# Editing a minibinder against bacterial single-stranded DNA-binding protein

The target was bacterial single-stranded DNA-binding protein.

Target sequence: MYQQITLAGYLGRDPEMRYTPKGDAVTDFSVATSRKDDTIWFKVNVWGSQAEACNQYLKKGSKVLVVGRLLAGPDGNPITFTRKDGTTGSSFEVSAYEVKFLDSKQESQEISF

Starting binder: SEESEEEEELFLEAMTTLRKGIRAFIKENGLEGASSVEVLKAFVKKIKEDPELKKAIKILLKVMDGDNQKMVNFMLDQIEDILQ

The two are predicted to dock like this:
Amino acid sequence: MYQQITLAGYLGRDPEMRYTPKGDAVTDFSVATSRKDDTIWFKVNVWGSQAEACNQYLKKGSKVLVVGRLLAGPDGNPITFTRKDGTTGSSFEVSAYEVKFLDSKQESQEISF
Amino acid sequence: SEESEEEEELFLEAMTTLRKGIRAFIKENGLEGASSVEVLKAFVKKIKEDPELKKAIKILLKVMDGDNQKMVNFMLDQIEDILQ
Repeated sequence: MYQQITLAGYLGRDPEMRYTPKGDAVTDFSVATSRKDDTIWFKVNVWGSQAEACNQYLKKGSKVLVVGRLLAGPDGNPITFTRKDGTTGSSFEVSAYEVKFLDSKQESQEISF
Repeated sequence: SEESEEEEELFLEAMTTLRKGIRAFIKENGLEGASSVEVLKAFVKKIKEDPELKKAIKILLKVMDGDNQKMVNFMLDQIEDILQ
């Protein structure tokens, strides 16, 4: 049996890195992607040397391509959590196999925001 | 963290507002066959007239560290995706 998620999108905030008690690096970040008018967040977990690279090079507004596996909760449904107000949230979470840092194409247009 | 989650929610809301605005603008102006650059040039004028779009752009520009070129590239990416 096999499943894989490939997604491309943008970080809305800086990555967060931590080390496990065993000393393994893990970096978490969220990627915003879209389907038509809907914007979708994926929470991405990256381990080991790639975790360190993600934490070093990625920042809010970075564009990435992620290849990984969808994570499920114990019951085979989306991962859930309890918010501070007591309500239940859920998360689309991916354990990354590969993260590619995407360079933005430079446009020569003089448009100001 | 709590601050980070609020930042993500604002980004998500701003992206949704932006993409709905671009899609409506393309339809209203018959720009389905235009290039992404042509759409962006015209859409910038719409942003200046629309307080909701202005607010979304301010949030997104802050995510891009105020980098205008990065914001242009981001906008073209959204438009290209919508024109597909």

All structures and binding outcomes here were computed, not measured.

## 1. Glu8→Arg/Asp65→Lys

The Glu8→Arg/Asp65→Lys mutant was predicted to bind far more weakly than the starting design. Binder Glu8, on helix 1, had formed a salt bridge with target Arg13, hydrogen-bonded to Ser30 and rested against Trp41. The binder's loop residue Asp65 had paired with target Lys59. The mutant could not be placed reliably, but charge repulsion was a plausible cause. The starting design remained the current lead.

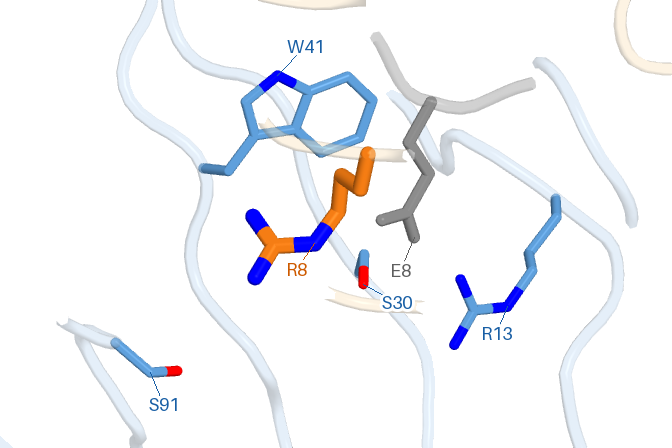
Glu8→Arg, with the old side chain gray, the new one orange, and target Arg13, Ser30 and Trp41 blue. These views use one predicted model apiece and draw its polar contacts as dashes; the text counts only contacts that most of the models share.

## 2. Glu5→Lys/Met15→Ile

With Glu5→Lys/Met15→Ile, the modelled complex stayed about as strong as before. Binder Glu5 had no stable contact, and lysine only grazed target Phe81. Further along helix 1, Met15 had leaned on target Thr39, whereas the shorter isoleucine just brushed Ala32, Ser34 and Thr39. Neither new side chain engaged the target much, and neither was kept.

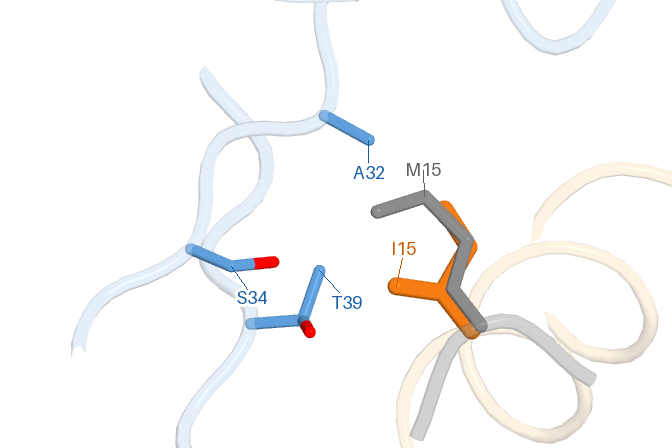
Met15→Ile beside target Ala32, Ser34 and Thr39.

## 3. Arg23→Gln/Val63→Glu

The Arg23→Gln/Val63→Glu change hurt predicted binding badly and was dropped. Binder Arg23 had made a salt bridge to target Asp37 and a hydrogen bond to the Lys36 backbone. Val63, on binder helix 3, had lain against target Lys60. No dependable structure emerged, so the lost ion pair and the new charge at a packing position were only possible explanations.

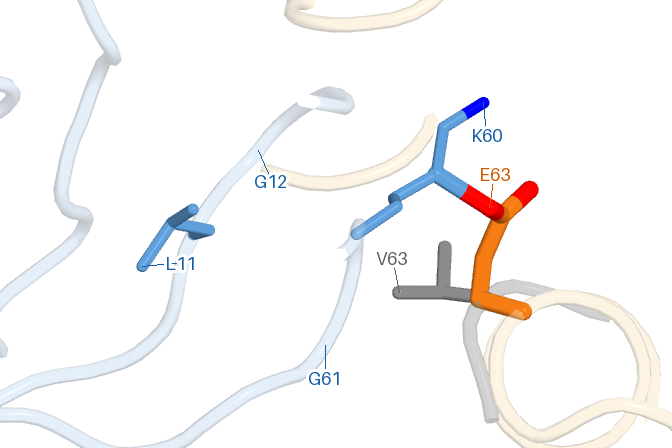
Val63→Glu beside target Leu11, Gly12, Lys60 and Gly61.

## 4. Leu12→Phe/Glu32→Lys/Leu61→Met

Relative to the current lead, Leu12→Phe/Glu32→Lys/Leu61→Met made the predicted interaction stronger. On binder helix 1, Phe12 kept leucine's contacts with target Thr39 and Trp41 and added Ala32. On helix 3, Met61 settled against target Phe113, which leucine had hardly reached. Binder loop position 32 had no lasting contact either way. Fuller packing at either site may have supplied the gain, and all three edits were carried forward.

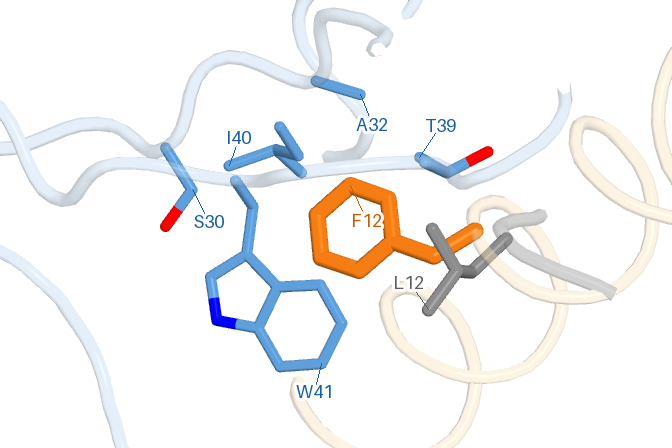
Leu12→Phe beside target Ala32, Thr39, Ile40 and Trp41.

## 5. Met15→Ile/Leu60→Ile

The Met15→Ile/Leu60→Ile mutant gained predicted affinity and became the current lead. Binder Met15 had been touching target Ala32, and isoleucine sat against Thr39 instead. Binder position 60 made no steady contact before or after. Elsewhere, binder Glu8, Phe12 and Met64 picked up target Gly12, Ile40 and Tyr10, respectively. Since Ile15 had brought no gain in mutant 2, the benefit may have depended on Ile60 or the neighbouring Phe12.

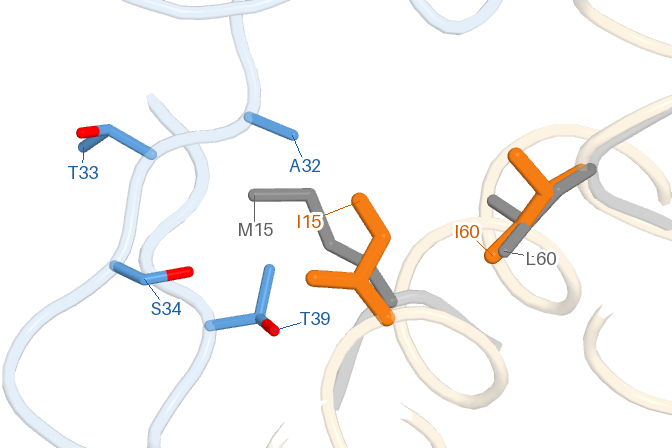
Met15→Ile/Leu60→Ile, shown with target Ala32, Ser34 and Thr39.

## 6. Phe12→Met/Lys20→Arg

Phe12→Met/Lys20→Arg was expected to leave binding about as it was. Binder Met12 lost target Ile40 but still covered Thr39 and Trp41, and its backbone hydrogen-bonded to Thr39. Binder Arg20 lay against target Asp37 just as lysine had. Both edits preserved the general chemistry of their positions, which probably explained the tie. Neither was adopted.

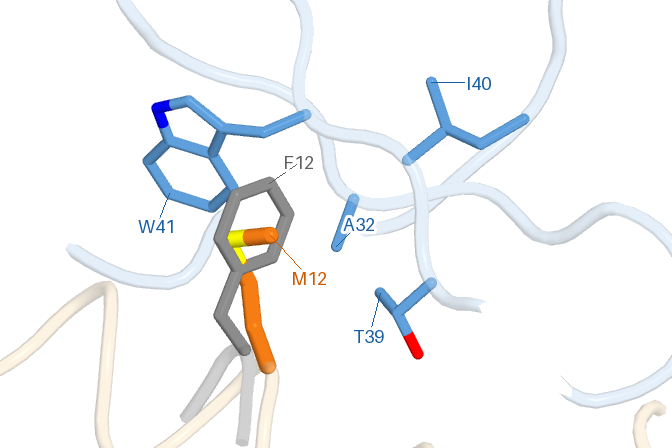
Phe12→Met beside target Ala32, Thr39, Ile40 and Trp41.

## 7. Phe11→Trp/Asn68→Leu/Met71→Gly

The Phe11→Trp/Asn68→Leu/Met71→Gly mutant was computed to bind far more weakly than the current lead and was discarded. Binder Phe11 had covered target Tyr10 and Gly12. On binder helix 4, Asn68 had hydrogen-bonded to the target backbone at Ile111 and Phe113, while Met71 pressed against Phe113.

The new contacts could not be modelled with confidence. Tryptophan may have been too bulky, leucine had no side-chain amide for those hydrogen bonds, and glycine removed packing surface and may have loosened the helix.

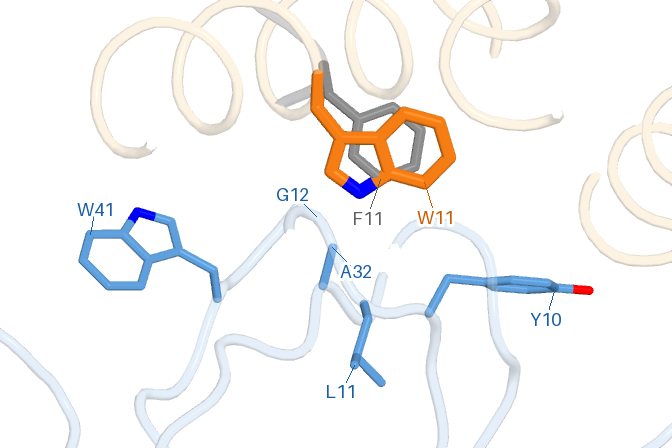
Phe11→Trp beside target Tyr10, Gly12, Ala32 and Trp41.

## 8. Phe12→Gln/Asp65→Lys

Owing to Phe12→Gln/Asp65→Lys, the modelled complex weakened, and the current lead stood. Binder Gln12 lost target Ile40 but still touched Thr39 and Trp41, hydrogen-bonding to both. Binder Lys65 traded aspartate's salt bridge with target Lys60 for one with Asp14, while staying against Lys60. Binder Thr16 also lost its hydrogen bonds to target Thr39. The new polar contacts perhaps failed to repay the cost of burying an amide and bringing two lysines together.

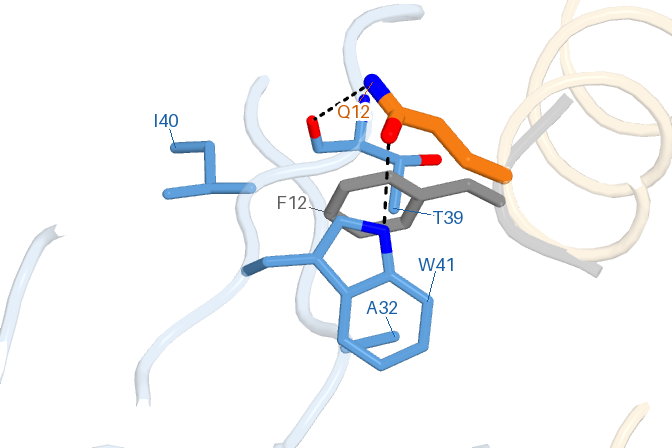
Phe12→Gln beside target Ala32, Thr39, Ile40 and Trp41.

## 9. Glu7→Ser/Met61→Lys

The Glu7→Ser/Met61→Lys change was roughly neutral for predicted binding and was not kept. Serine gave up the salt bridge from binder Glu7 to target Lys60. Binder Lys61 lay along target Phe113 as methionine had and added a hydrogen bond to its backbone. Either the lost bridge mattered little or the new contacts offset it.

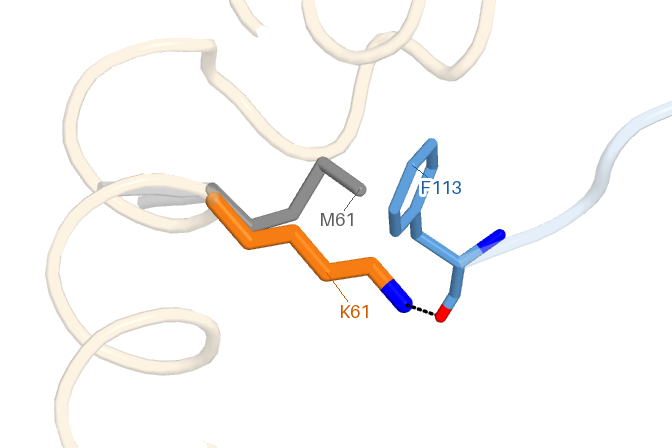
Met61→Lys beside target Phe113.

## 10. Leu40→Gln/Met71→Leu/Asp77→Lys

Compared with the current lead, Leu40→Gln/Met71→Leu/Asp77→Lys made the predicted interaction much weaker and was rejected. Leu40, on binder helix 2, had contacted target Ile111 and Phe113, sharing the latter with binder Met71. Binder Asp77 had hydrogen-bonded to target Tyr10 and paired with Lys63. Without a trustworthy structure the cause stayed uncertain, but a polar group in a hydrophobic patch and a positive charge facing Lys63 were both suspects.

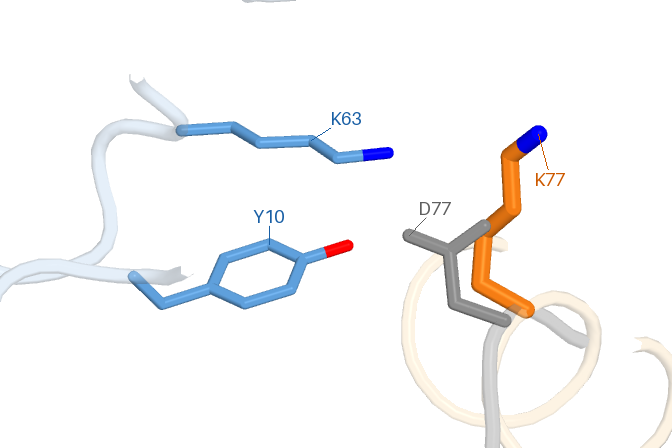
Asp77→Lys beside target Tyr10 and Lys63.

## 11. Ile59→Asn/Glu80→Lys

The Ile59→Asn/Glu80→Lys mutant gained a great deal of predicted affinity and became the current lead. Neither binder position, on helices 3 and 4 respectively, held a steady target contact before or after. Binder Thr16 gained a hydrogen bond to the backbone of target Thr39, while binder Glu8, Phe12 and Ile15 each lost some packing. These contacts did not explain so large a gain.

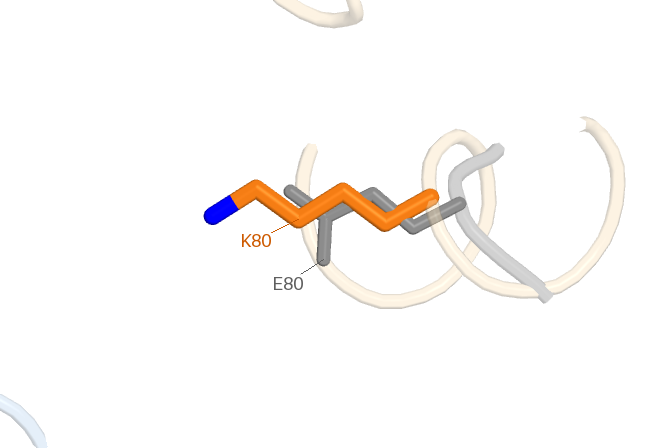
Glu80→Lys, with no target residue near enough to be drawn.

## 12. Glu8→Pro/Val72→Leu

Glu8→Pro/Val72→Leu was expected to weaken binding sharply and was dropped. Binder Pro8 still touched target Arg13 but lost the salt bridge and the contact with Gly12, and it may have distorted helix 1. On binder helix 4, Val72 had touched only target Phe113, whereas leucine also reached Glu107, Gln109 and Ile111. That wider contact either could not compensate or itself crowded the site, since binder Val44 lost its hold on Phe113.

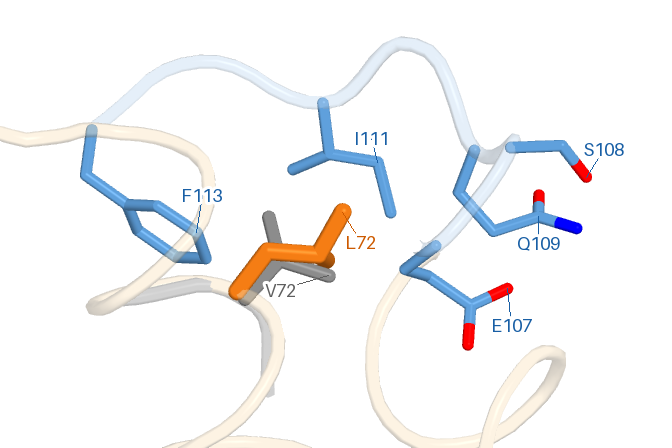
Val72→Leu beside target Glu107, Gln109, Ile111 and Phe113.

## 13. Phe12→Met/Phe74→Leu

The Phe12→Met/Phe74→Leu mutant was predicted to bind more weakly than the current lead and was set aside. Binder Met12 kept target Ala32, Thr39 and Trp41, and binder Leu74 kept target Tyr10, so the contacts gave no clear reason. Because Met12 had been tolerated in mutant 6, losing an aromatic partner for Tyr10 seemed the likelier cause, although that edit was never tested alone.

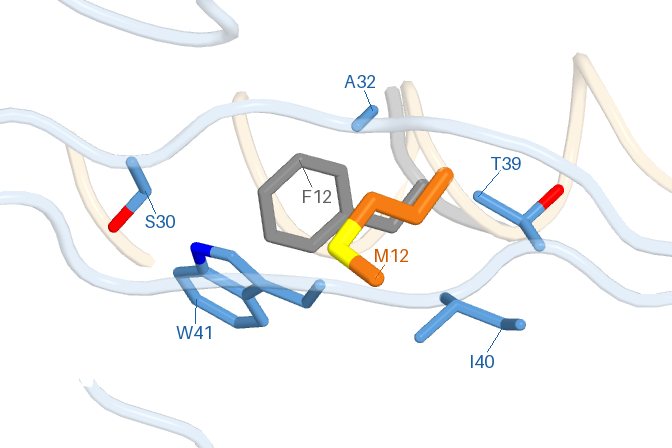
Phe12→Met beside target Ser30, Ala32, Thr39 and Trp41.

## 14. Phe11→Tyr/Arg23→Lys/Gln69→Asn

With Phe11→Tyr/Arg23→Lys/Gln69→Asn, the modelled complex weakened greatly, leaving the current lead in place. Binder Tyr11 kept target Gly12 but lost Tyr10. Binder Lys23 held the salt bridge to target Asp37 without arginine's packing, and binder Asn69 added a hydrogen bond to target Gln106. Backbone-mediated hydrogen bonds from binder Phe12 and Thr16 to target Thr39 also disappeared, suggesting that even these conservative edits had unseated helix 1.

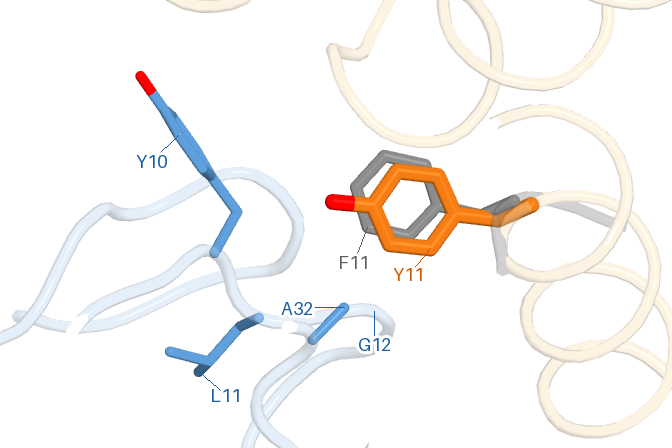
Phe11→Tyr beside target Tyr10, Leu11, Gly12 and Ala32.

## 15. Glu8→Tyr/Ile15→Val/Lys41→Pro

The Glu8→Tyr/Ile15→Val/Lys41→Pro change severely hurt predicted binding and was not carried forward. Binder Glu8 had paired with target Arg13, binder Lys41 had rested on target Ile111, and Ile15 had only skimmed the target. No reliable arrangement was found for the mutant. Losing the acid and putting proline into helix 2 were more plausible causes than trimming Ile15.

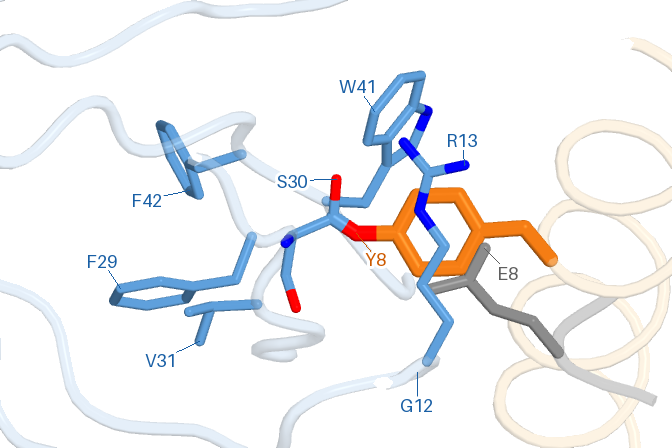
Glu8→Tyr beside target Gly12, Arg13, Ser30 and Trp41.

## 16. Lys20→Arg/Asp65→Leu

Lys20→Arg/Asp65→Leu was expected to weaken binding and was not kept. Binder Arg20 stayed against target Asp37 and gained a salt bridge to Asp38. Binder Leu65 touched target Lys59 and Lys60 but could not replace aspartate's salt bridge to Lys60. As Arg20 had been tolerated in mutant 6, the missing negative charge was the more probable cause.

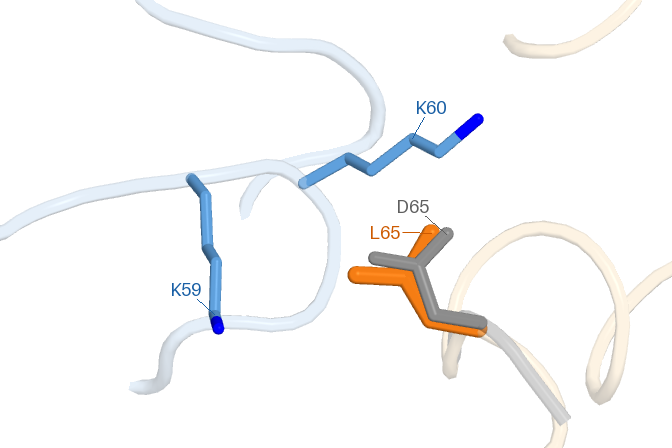
Asp65→Leu beside target Lys59 and Lys60.

## The final design

Mutant 11 was the best overall and was predicted to bind far better than the start. It carried Leu12→Phe/Met15→Ile/Glu32→Lys/Ile59→Asn/Leu60→Ile/Leu61→Met/Glu80→Lys.

Final sequence: SEESEEEEELFFEAITTLRKGIRAFIKENGLKGASSVEVLKAFVKKIKEDPELKKAIKNIMKVMDGDNQKMVNFMLDQIKDILQ

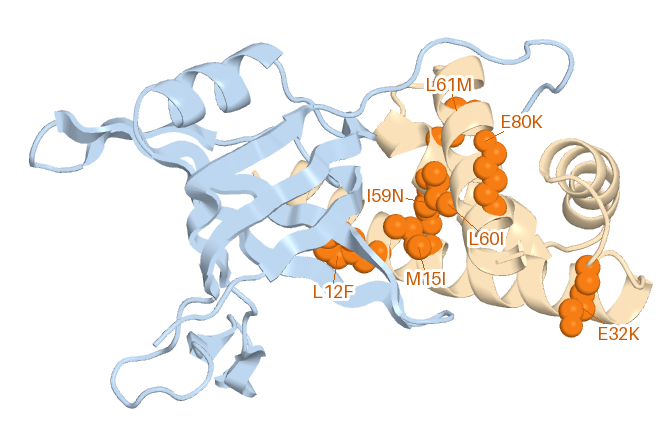
The whole final complex, with the target pale blue, the binder pale orange, and side chains that differ from the start as orange spheres.

## What this target wants from a binder

Every mutant combined edits, so preferences at single positions remained inferences.

The predictions favored hydrophobic side chains on the target's strands: binder Phe11 and Phe74 against target Tyr10, and binder Phe12 over target Ala32, Thr39 and Trp41, with methionine a possible substitute there. Binder Thr16 supported this patch by hydrogen-bonding to Thr39.

They also favored complementary charges. Acids at binder positions 8, 65 and 77 met target Arg13, Lys60 and Lys63, respectively, and binder Arg23 met target Asp37. Binder Glu7 looked more dispensable.

For the target's tail at Ile111 and Phe113, the favored surface was largely nonpolar, built from binder Leu40, Val44, Met61, Met71, Val72 and Met75, with Asn68 holding the tail's backbone. Lysine also appeared acceptable at binder position 61.

The predictions argued against removing or reversing the acids at 8, 65 and 77, enlarging Phe11, shrinking Phe74, placing glutamine at 12 or 40, and putting proline or glycine into the binder's helices. Extra contacts alone did not guarantee better predicted binding, and the largest gain came from positions with no steady target contact, so those also deserved testing.